# Reshaping a nanobody's interface with a ThiamineS protein

The starting design was a 122-residue nanobody modelled against a ThiamineS protein from Syntrophomonadaceae, with its CDR2 and CDR3 loops making most of the contact. All structures and binding outcomes here were computed, and none was measured.

Target sequence, possibly a single domain: MQVTYKVIGELKKKVVPDSGDINLPAGATVGQLVAGLGLPDDLHLVAVVDGRRYKQSDVLQDGQEVVLVLPSVGG

Starting nanobody: QVQLQESGGGLVQAGGSLRLSCAASGNSISNYSAGWYRQAPGKERELVAGINSGVWTGYADSVKGRFTISRDNAKNTVYLQMNSLKPEDTAVYYCAVSRNPTLILGRGWDYWGQGTQVTVSS

This is the structural model for those sequences.
Amino acid sequence: MQVTYKVIGELKKKVVPDSGDINLPAGATVGQLVAGLGLPDDLHLVAVVDGRRYKQSDVLQDGQEVVLVLPSVGG
Amino acid sequence: QVQLQESGGGLVQAGGSLRLSCAASGNSISNYSAGWYRQAPGKERELVAGINSGVWTGYADSVKGRFTISRDNAKNTVYLQMNSLKPEDTAVYYCAVSRNPTLILGRGWDYWGQGTQVTVSS
């Protein structure tokens, strides 16, 4: 299966390229995608797919776009 | 230690194809991730394709649908098939490998080749 990813905000400094296509086996999770981008396990990022937050354990489907962002540091 | 040597570069007309090879020596790379970078004169080096130690692959937007990364662990070699080449693909192409076996696209490449020139004329 194929998914696209896009990183936004400060995460652009950690991911190169900041968008692209990833070919994954069926059943691959958000966490496996994040690991494939070389991002550390302890990075508190948000994954958004189809306008909804996904957990790292959630399974991805063919054709989905995964938007990755670090939560903003609020006051 | 791993030594990497690229080959297969050259001059090609726009719309043409080339296949790059990256032969590894010194150690097996079967448990490594591999990737291809390119650098045009005056530009920063950019990652265009990656493959983890298994079969998972990834591509930058600029090359998706045109480039295919693959590996043959029995030959200790990584390949980049480049189709539908454009003048903007002109660059020195470098292969790289990472001890992180899950890396597809991203940072953390440990060993690098010397590069092979690809020139696409219009």

Numbering is sequential along each chain and follows no antibody scheme.

In CDR2, Thr57 and Tyr59 formed backbone hydrogen bonds with Asn23 and Asp21 of a target strand, while Trp56 rested on target Leu24, Pro25 and Gln32. In CDR3, Ile104 and Leu105 lay against target Ile22 and bonded to the backbone of target Gly36. Gly106 and Arg107 bonded to the backbones of target Val16 and Lys13. From the framework, Leu47 touched target Pro17, Asp61 bonded to target Ser19, and Lys64 formed a salt bridge with target Asp21.

Each round made swaps in the reference, the best nanobody so far, and was judged against it.

## Round 1

With Gly58 to Glu in CDR2 and Leu103 to Ile in CDR3, predicted binding was impaired. Gly58 had only grazed target Asp21 and Ile22, whereas Glu58 formed a salt bridge with target Lys14 in a different pose. Ile103 lost leucine's faint contact with target Gly36 to Gly38. The new charge pair apparently did not make up for the rearrangement, and the starting design remained the reference.

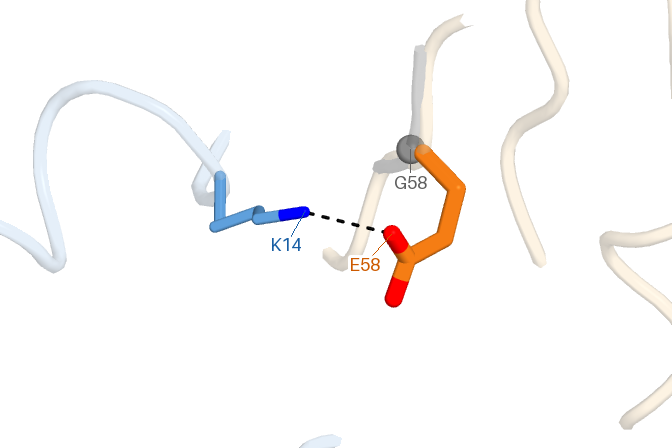
Gly58 to Glu near target Lys14, with the old binder laid onto the new pose, the old residue gray, the new one orange and the target blue. Each close-up shows one of several predicted models, with close polar atoms joined by dashes; the description keeps to bonds found in a majority of the models.

## Round 2

Gly54 to Glu and Thr57 to Ser, both in CDR2, gave a predicted gain in affinity. Position 54 had no lasting target contact before or after. Serine kept threonine's hydroxyl group, along with the backbone and side-chain hydrogen bonds to target Asn23. The contacts therefore did not explain the gain. Both swaps entered the reference.

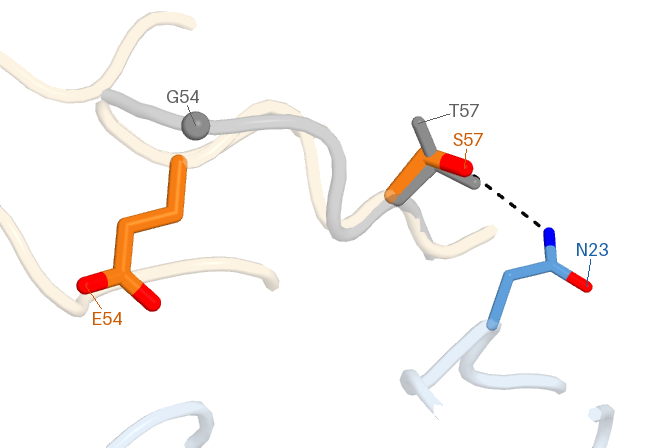
Thr57 to Ser and Gly54 to Glu, with target Asn23.

## Round 3

As a result of Gly58 to Met and Tyr59 to Asn, much of the predicted affinity was lost. No reliable binding arrangement emerged. Gly58 had sat close to the target strand where Tyr59 bonded to Asp21, so either added bulk or loss of the ring may have disturbed the pairing. Both swaps were dropped.

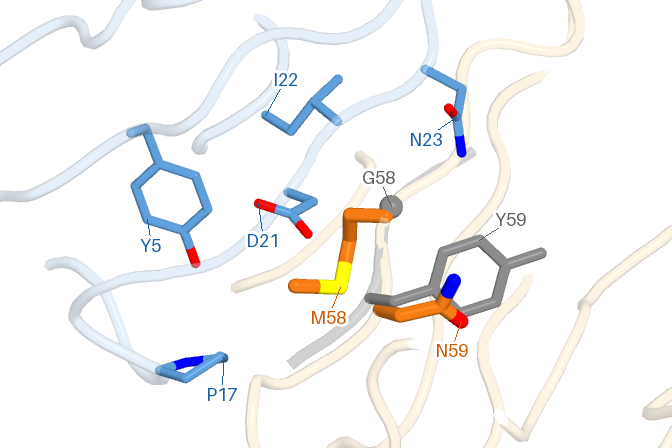
Gly58 to Met and Tyr59 to Asn, with target Tyr5, Pro17 and Asp21 to Asn23.

## Round 4

The variant carrying Tyr59 to Phe and Gly106 to Asp was predicted to bind far worse. Its placement on the target was uncertain. Phenylalanine removed only a hydroxyl, while aspartate put a charged side chain where glycine had bonded to the backbone of target Val16. The latter looked more disruptive, but neither was tested alone, and neither was kept.

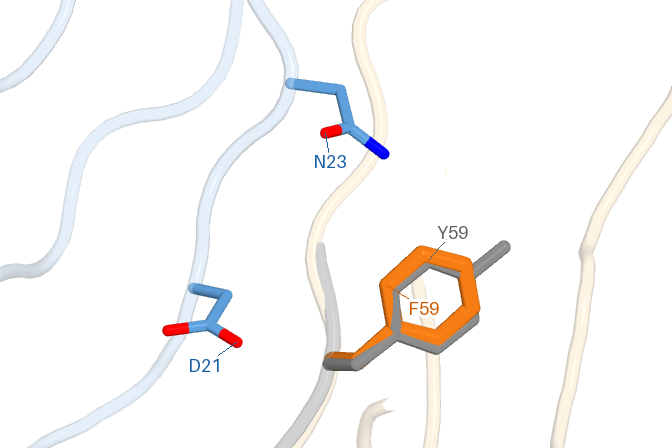
Tyr59 to Phe, with target Asp21 and Asn23.

## Round 5

With Trp56 to Met and Gly106 to Tyr, the modelled grip was much weaker. Met56 still covered target Leu24, Pro25 and Gln32. Tyr106, however, lost the backbone bond to target Val16 and leaned on target Gly38 instead. This suggested that the close approach to Val16 depended on glycine's small size or flexibility. The reference stood.

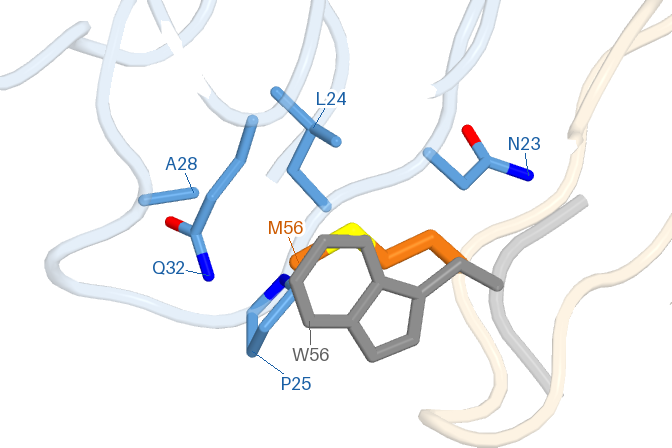
Trp56 to Met, with target Asn23 to Pro25, Ala28 and Gln32.

## Round 6

Under Thr102 to Leu and Leu103 to Met, predicted binding was severely impaired. Position 102 still only brushed Ala35 and Gly36 at the end of a target helix. Met103 settled against target Gly38, where leucine had made only light contact. These small changes did not account for so large a loss, and the pair was discarded.

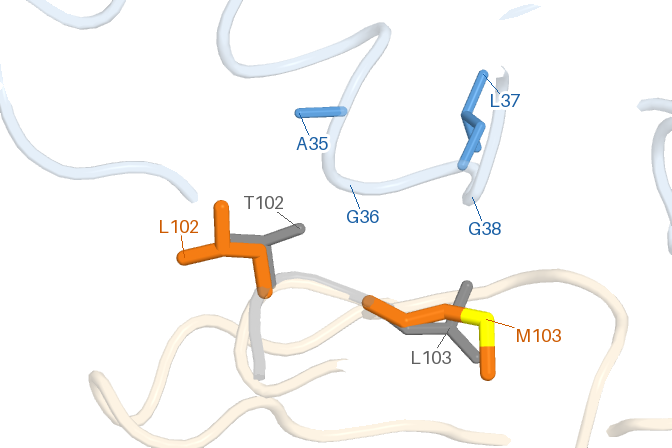
Thr102 to Leu and Leu103 to Met, with target Ala35 to Gly38.

## Round 7

Tyr59 to Glu, together with Asn100 to Phe in CDR3, gave a large predicted loss in affinity. The complex could not be modelled with confidence. Glutamate brought a negative charge to the position paired with target Asp21, which may have caused repulsion, while phenylalanine enlarged a residue that had scarcely reached target Gly38. Neither swap was retained.

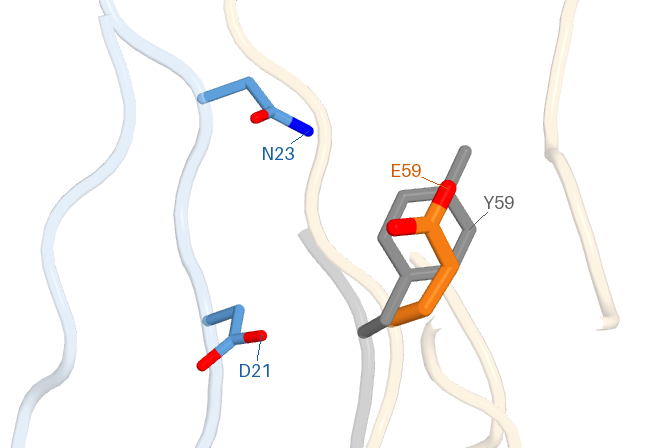
Tyr59 to Glu, with target Asp21 and Asn23 and the variant laid onto the earlier pose.

## Round 8

As a result of Tyr59 to Arg and Ile104 to Val, predicted affinity fell. Arg59 kept the backbone bond to target Asp21 and added packing and a salt bridge there. However, the binder's Lys64 lost its own packing and salt bridge with that aspartate, so one charge pair effectively replaced another. The binder's Asp61 also ceased to lie near that like charge. Val104, though smaller, kept isoleucine's contacts with target Ile22 and Gly36. The reference was unchanged.

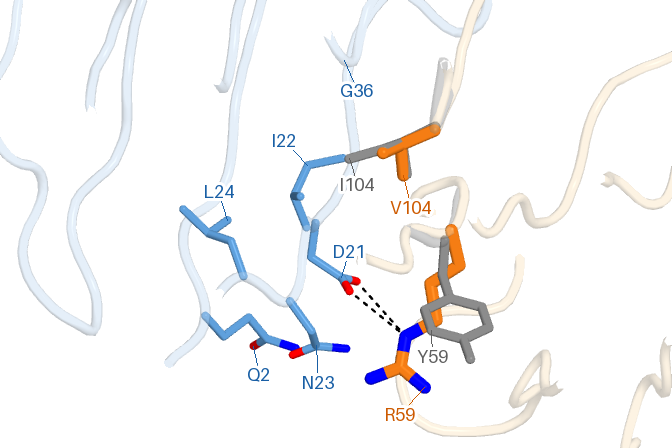
Tyr59 to Arg and Ile104 to Val, with target Asp21 to Leu24 and Gly36.

## Round 9

The variant with Ser57 to Met and Ile104 to Val bound far worse in the model. Met57 kept the backbone bond to target Asn23 but traded the hydroxyl's bond for packing. Val104 again held its contacts, yet the binder's Leu105 no longer rested on target Ile22. Shortening residue 104 may have loosened this hydrophobic cluster, although the previous round had not shown that lost contact. Both swaps were set aside.

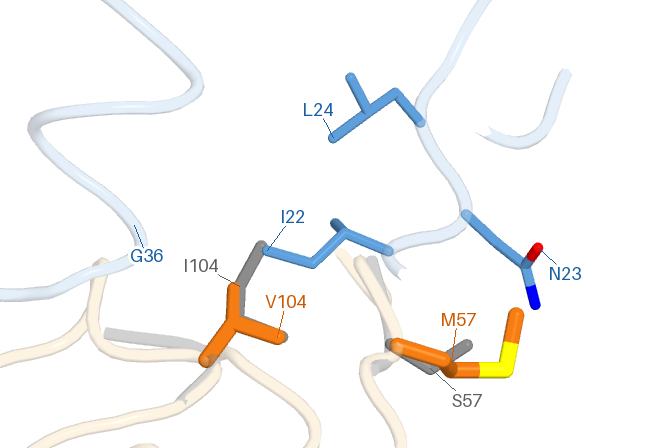
Ser57 to Met and Ile104 to Val, with target Ile22 to Leu24 and Gly36.

## Round 10

With Leu103 to Asn and Leu105 to Ser, the predicted grip weakened sharply. No dependable pose was found. Leu103 had been peripheral, but Leu105 had covered target Tyr5, Pro17 and Ile22, a largely nonpolar patch that a small polar serine would probably fill poorly. The variant was dropped.

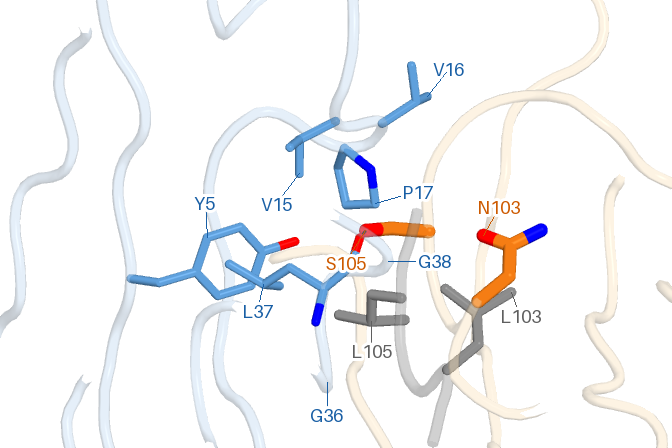
Leu103 to Asn and Leu105 to Ser, with target Tyr5, Val15 to Pro17 and Gly36 to Gly38.

## Round 11

Under Gly58 to Arg and Leu105 to Arg, predicted binding was greatly impaired. The binder's position was again unresolved. One arginine may have crowded the target strand at Asp21 and Ile22, and the other placed a charge where leucine had met the nonpolar patch. Neither was carried forward.

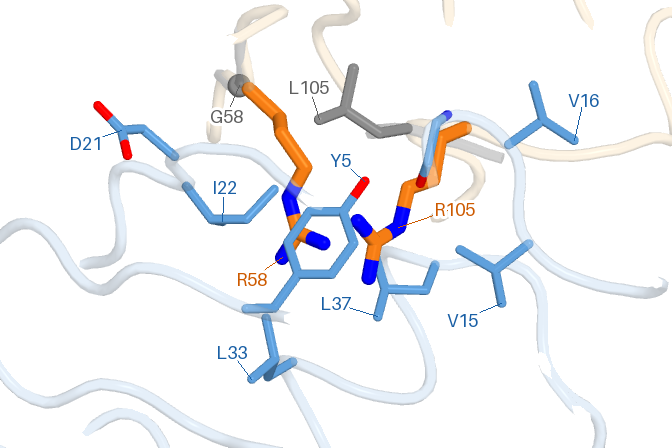
Gly58 to Arg and Leu105 to Arg, laid onto the earlier pose, with target Tyr5, Val15 to Pro17, Asp21 and Ile22.

## Round 12

Tyr59 to Asp and Ile104 to Leu gave a steep predicted loss in affinity. No convincing complex formed. Aspartate, like glutamate earlier, may have repelled target Asp21. Leucine preserved hydrophobicity but moved the side chain's branch point, possibly spoiling the fit against target Ile22 and Gly36. The reference stayed.

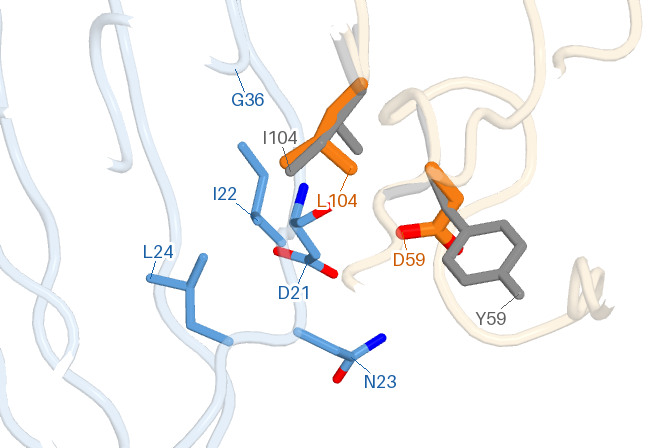
Tyr59 to Asp and Ile104 to Leu, with target Asp21 to Leu24 and Gly36.

## Round 13

As a result of Ser57 to Pro and Gly106 to Glu, predicted affinity dropped heavily. The model offered no trustworthy pose. Proline lacks a backbone amide hydrogen and probably disrupted the pairing with target Asn23, while glutamate again replaced the glycine beside target Val16. Both were discarded.

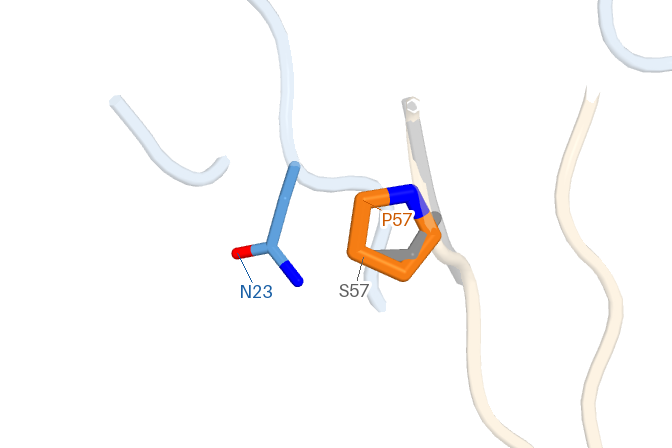
Ser57 to Pro, with target Asn23 and the variant laid onto the earlier pose.

## Round 14

The variant with Gly58 to Arg and Gly106 to Pro was expected to bind far worse. It could not be placed reliably. Both glycines had lain close to the target, so arginine may have crowded its strand while rigid proline compromised the backbone bond to target Val16. The reference held.

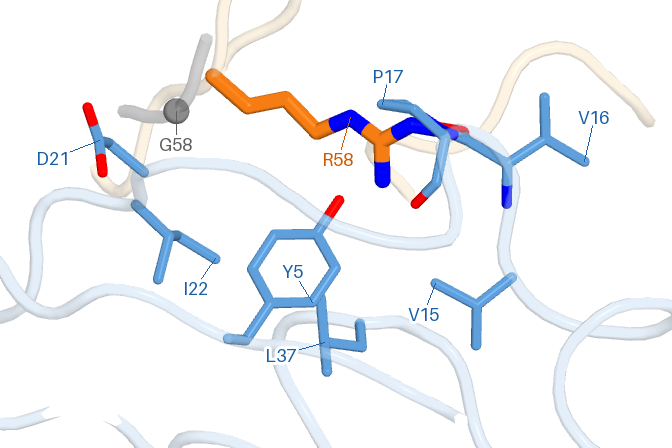
Gly58 to Arg, with target Tyr5, Val15 to Pro17, Asp21, Ile22 and Leu37.

## Round 15

With Val55 to Gly and Ser57 to Tyr, both in CDR2, the modelled grip improved. Position 55 had no persistent target contact either way. Tyr57 kept the backbone bond to target Asn23 and replaced serine's side-chain bond with packing. Met57 had made the same trade in a much poorer variant, so packing alone did not explain the gain. Glycine may have eased the loop's turn. This variant became the reference.

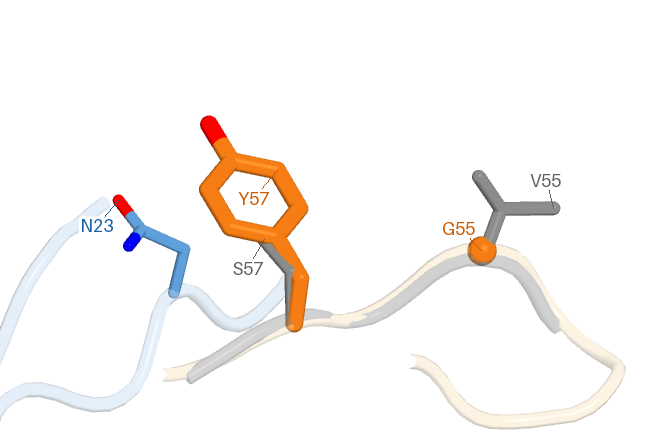
Val55 to Gly and Ser57 to Tyr, with target Asn23.

## Round 16

Under Trp56 to Tyr and Tyr57 to Thr, predicted binding was roughly preserved. Tyr56 stayed on target Leu24 and Pro25, exchanging contact with target Gln32 for Asn23. Thr57 kept the backbone pairing and replaced packing on that asparagine with further hydrogen bonding. With no clear advantage, the swaps were not kept.

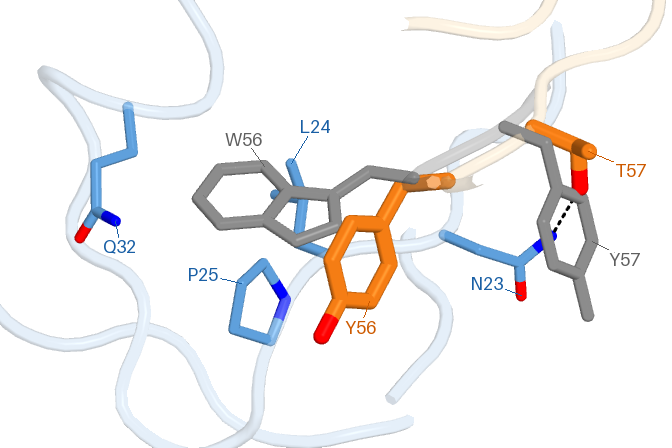
Trp56 to Tyr and Tyr57 to Thr, with target Asn23 to Pro25 and Gln32.

## Round 17

Asn31 to Asp in CDR1 and Tyr57 to Ser made no real difference to predicted affinity. Position 31 made no stable target contact in either form. Ser57 regained its side-chain bond to target Asn23, while the binder's Ala60 lost contact with target Pro17. Tyrosine thus seemed dispensable, hinting that Gly55 had contributed to the earlier gain. The reference was retained.

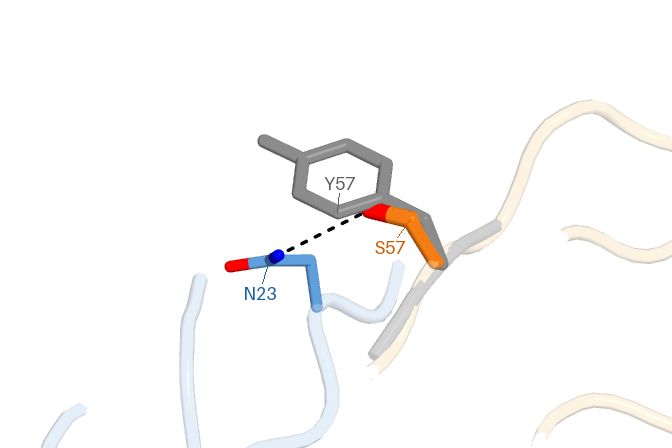
Tyr57 to Ser, with target Asn23.

## The resulting design

The best design came from round 15 and differed from the start by Gly54 to Glu, Val55 to Gly and Thr57 to Tyr. It was predicted to bind far better than the starting nanobody, with a confidently modelled interface.

Final nanobody: QVQLQESGGGLVQAGGSLRLSCAASGNSISNYSAGWYRQAPGKERELVAGINSEGWYGYADSVKGRFTISRDNAKNTVYLQMNSLKPEDTAVYYCAVSRNPTLILGRGWDYWGQGTQVTVSS

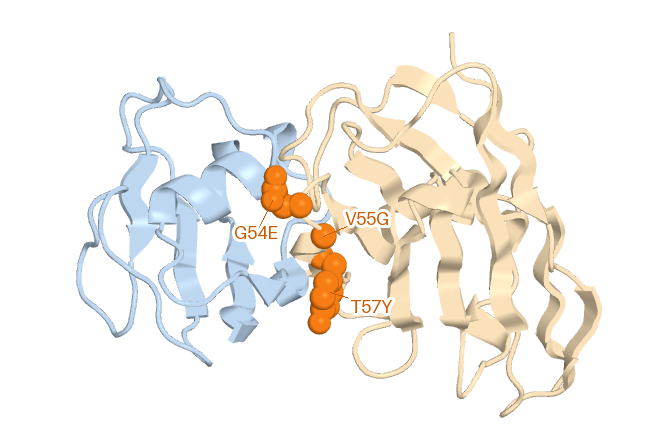
The final complex, with the target pale blue, the binder pale orange and the side chains that differ from the start as orange spheres.

## What this target wants

Because swaps came in pairs, the preferences at single positions remain inferences. The predictions favored a CDR2 backbone paired with target Asp21 and Asn23, with an aromatic residue at binder position 56, tyrosine, serine or threonine at 57, glycine at 58 and tyrosine at 59. They also favored Glu54 and Gly55, although neither held a target contact.

In CDR3, they favored hydrophobic Ile104 and Leu105 against target Ile22 and its surroundings, followed by Gly106 bonded to target Val16. The best design also kept binder Leu47 on target Pro17, Lys64 paired with target Asp21, and Arg107 against the target's Lys13 backbone.

The predictions argued against side chains at binder positions 58 and 106, proline at 57, acids at 59, reshaping Ile104 or Leu103, and polar or charged residues at 105. Neither variant with a new salt bridge improved predicted binding. The gains came from changes in CDR2 that left its backbone bonds and the hydrophobic contacts of CDR3 intact.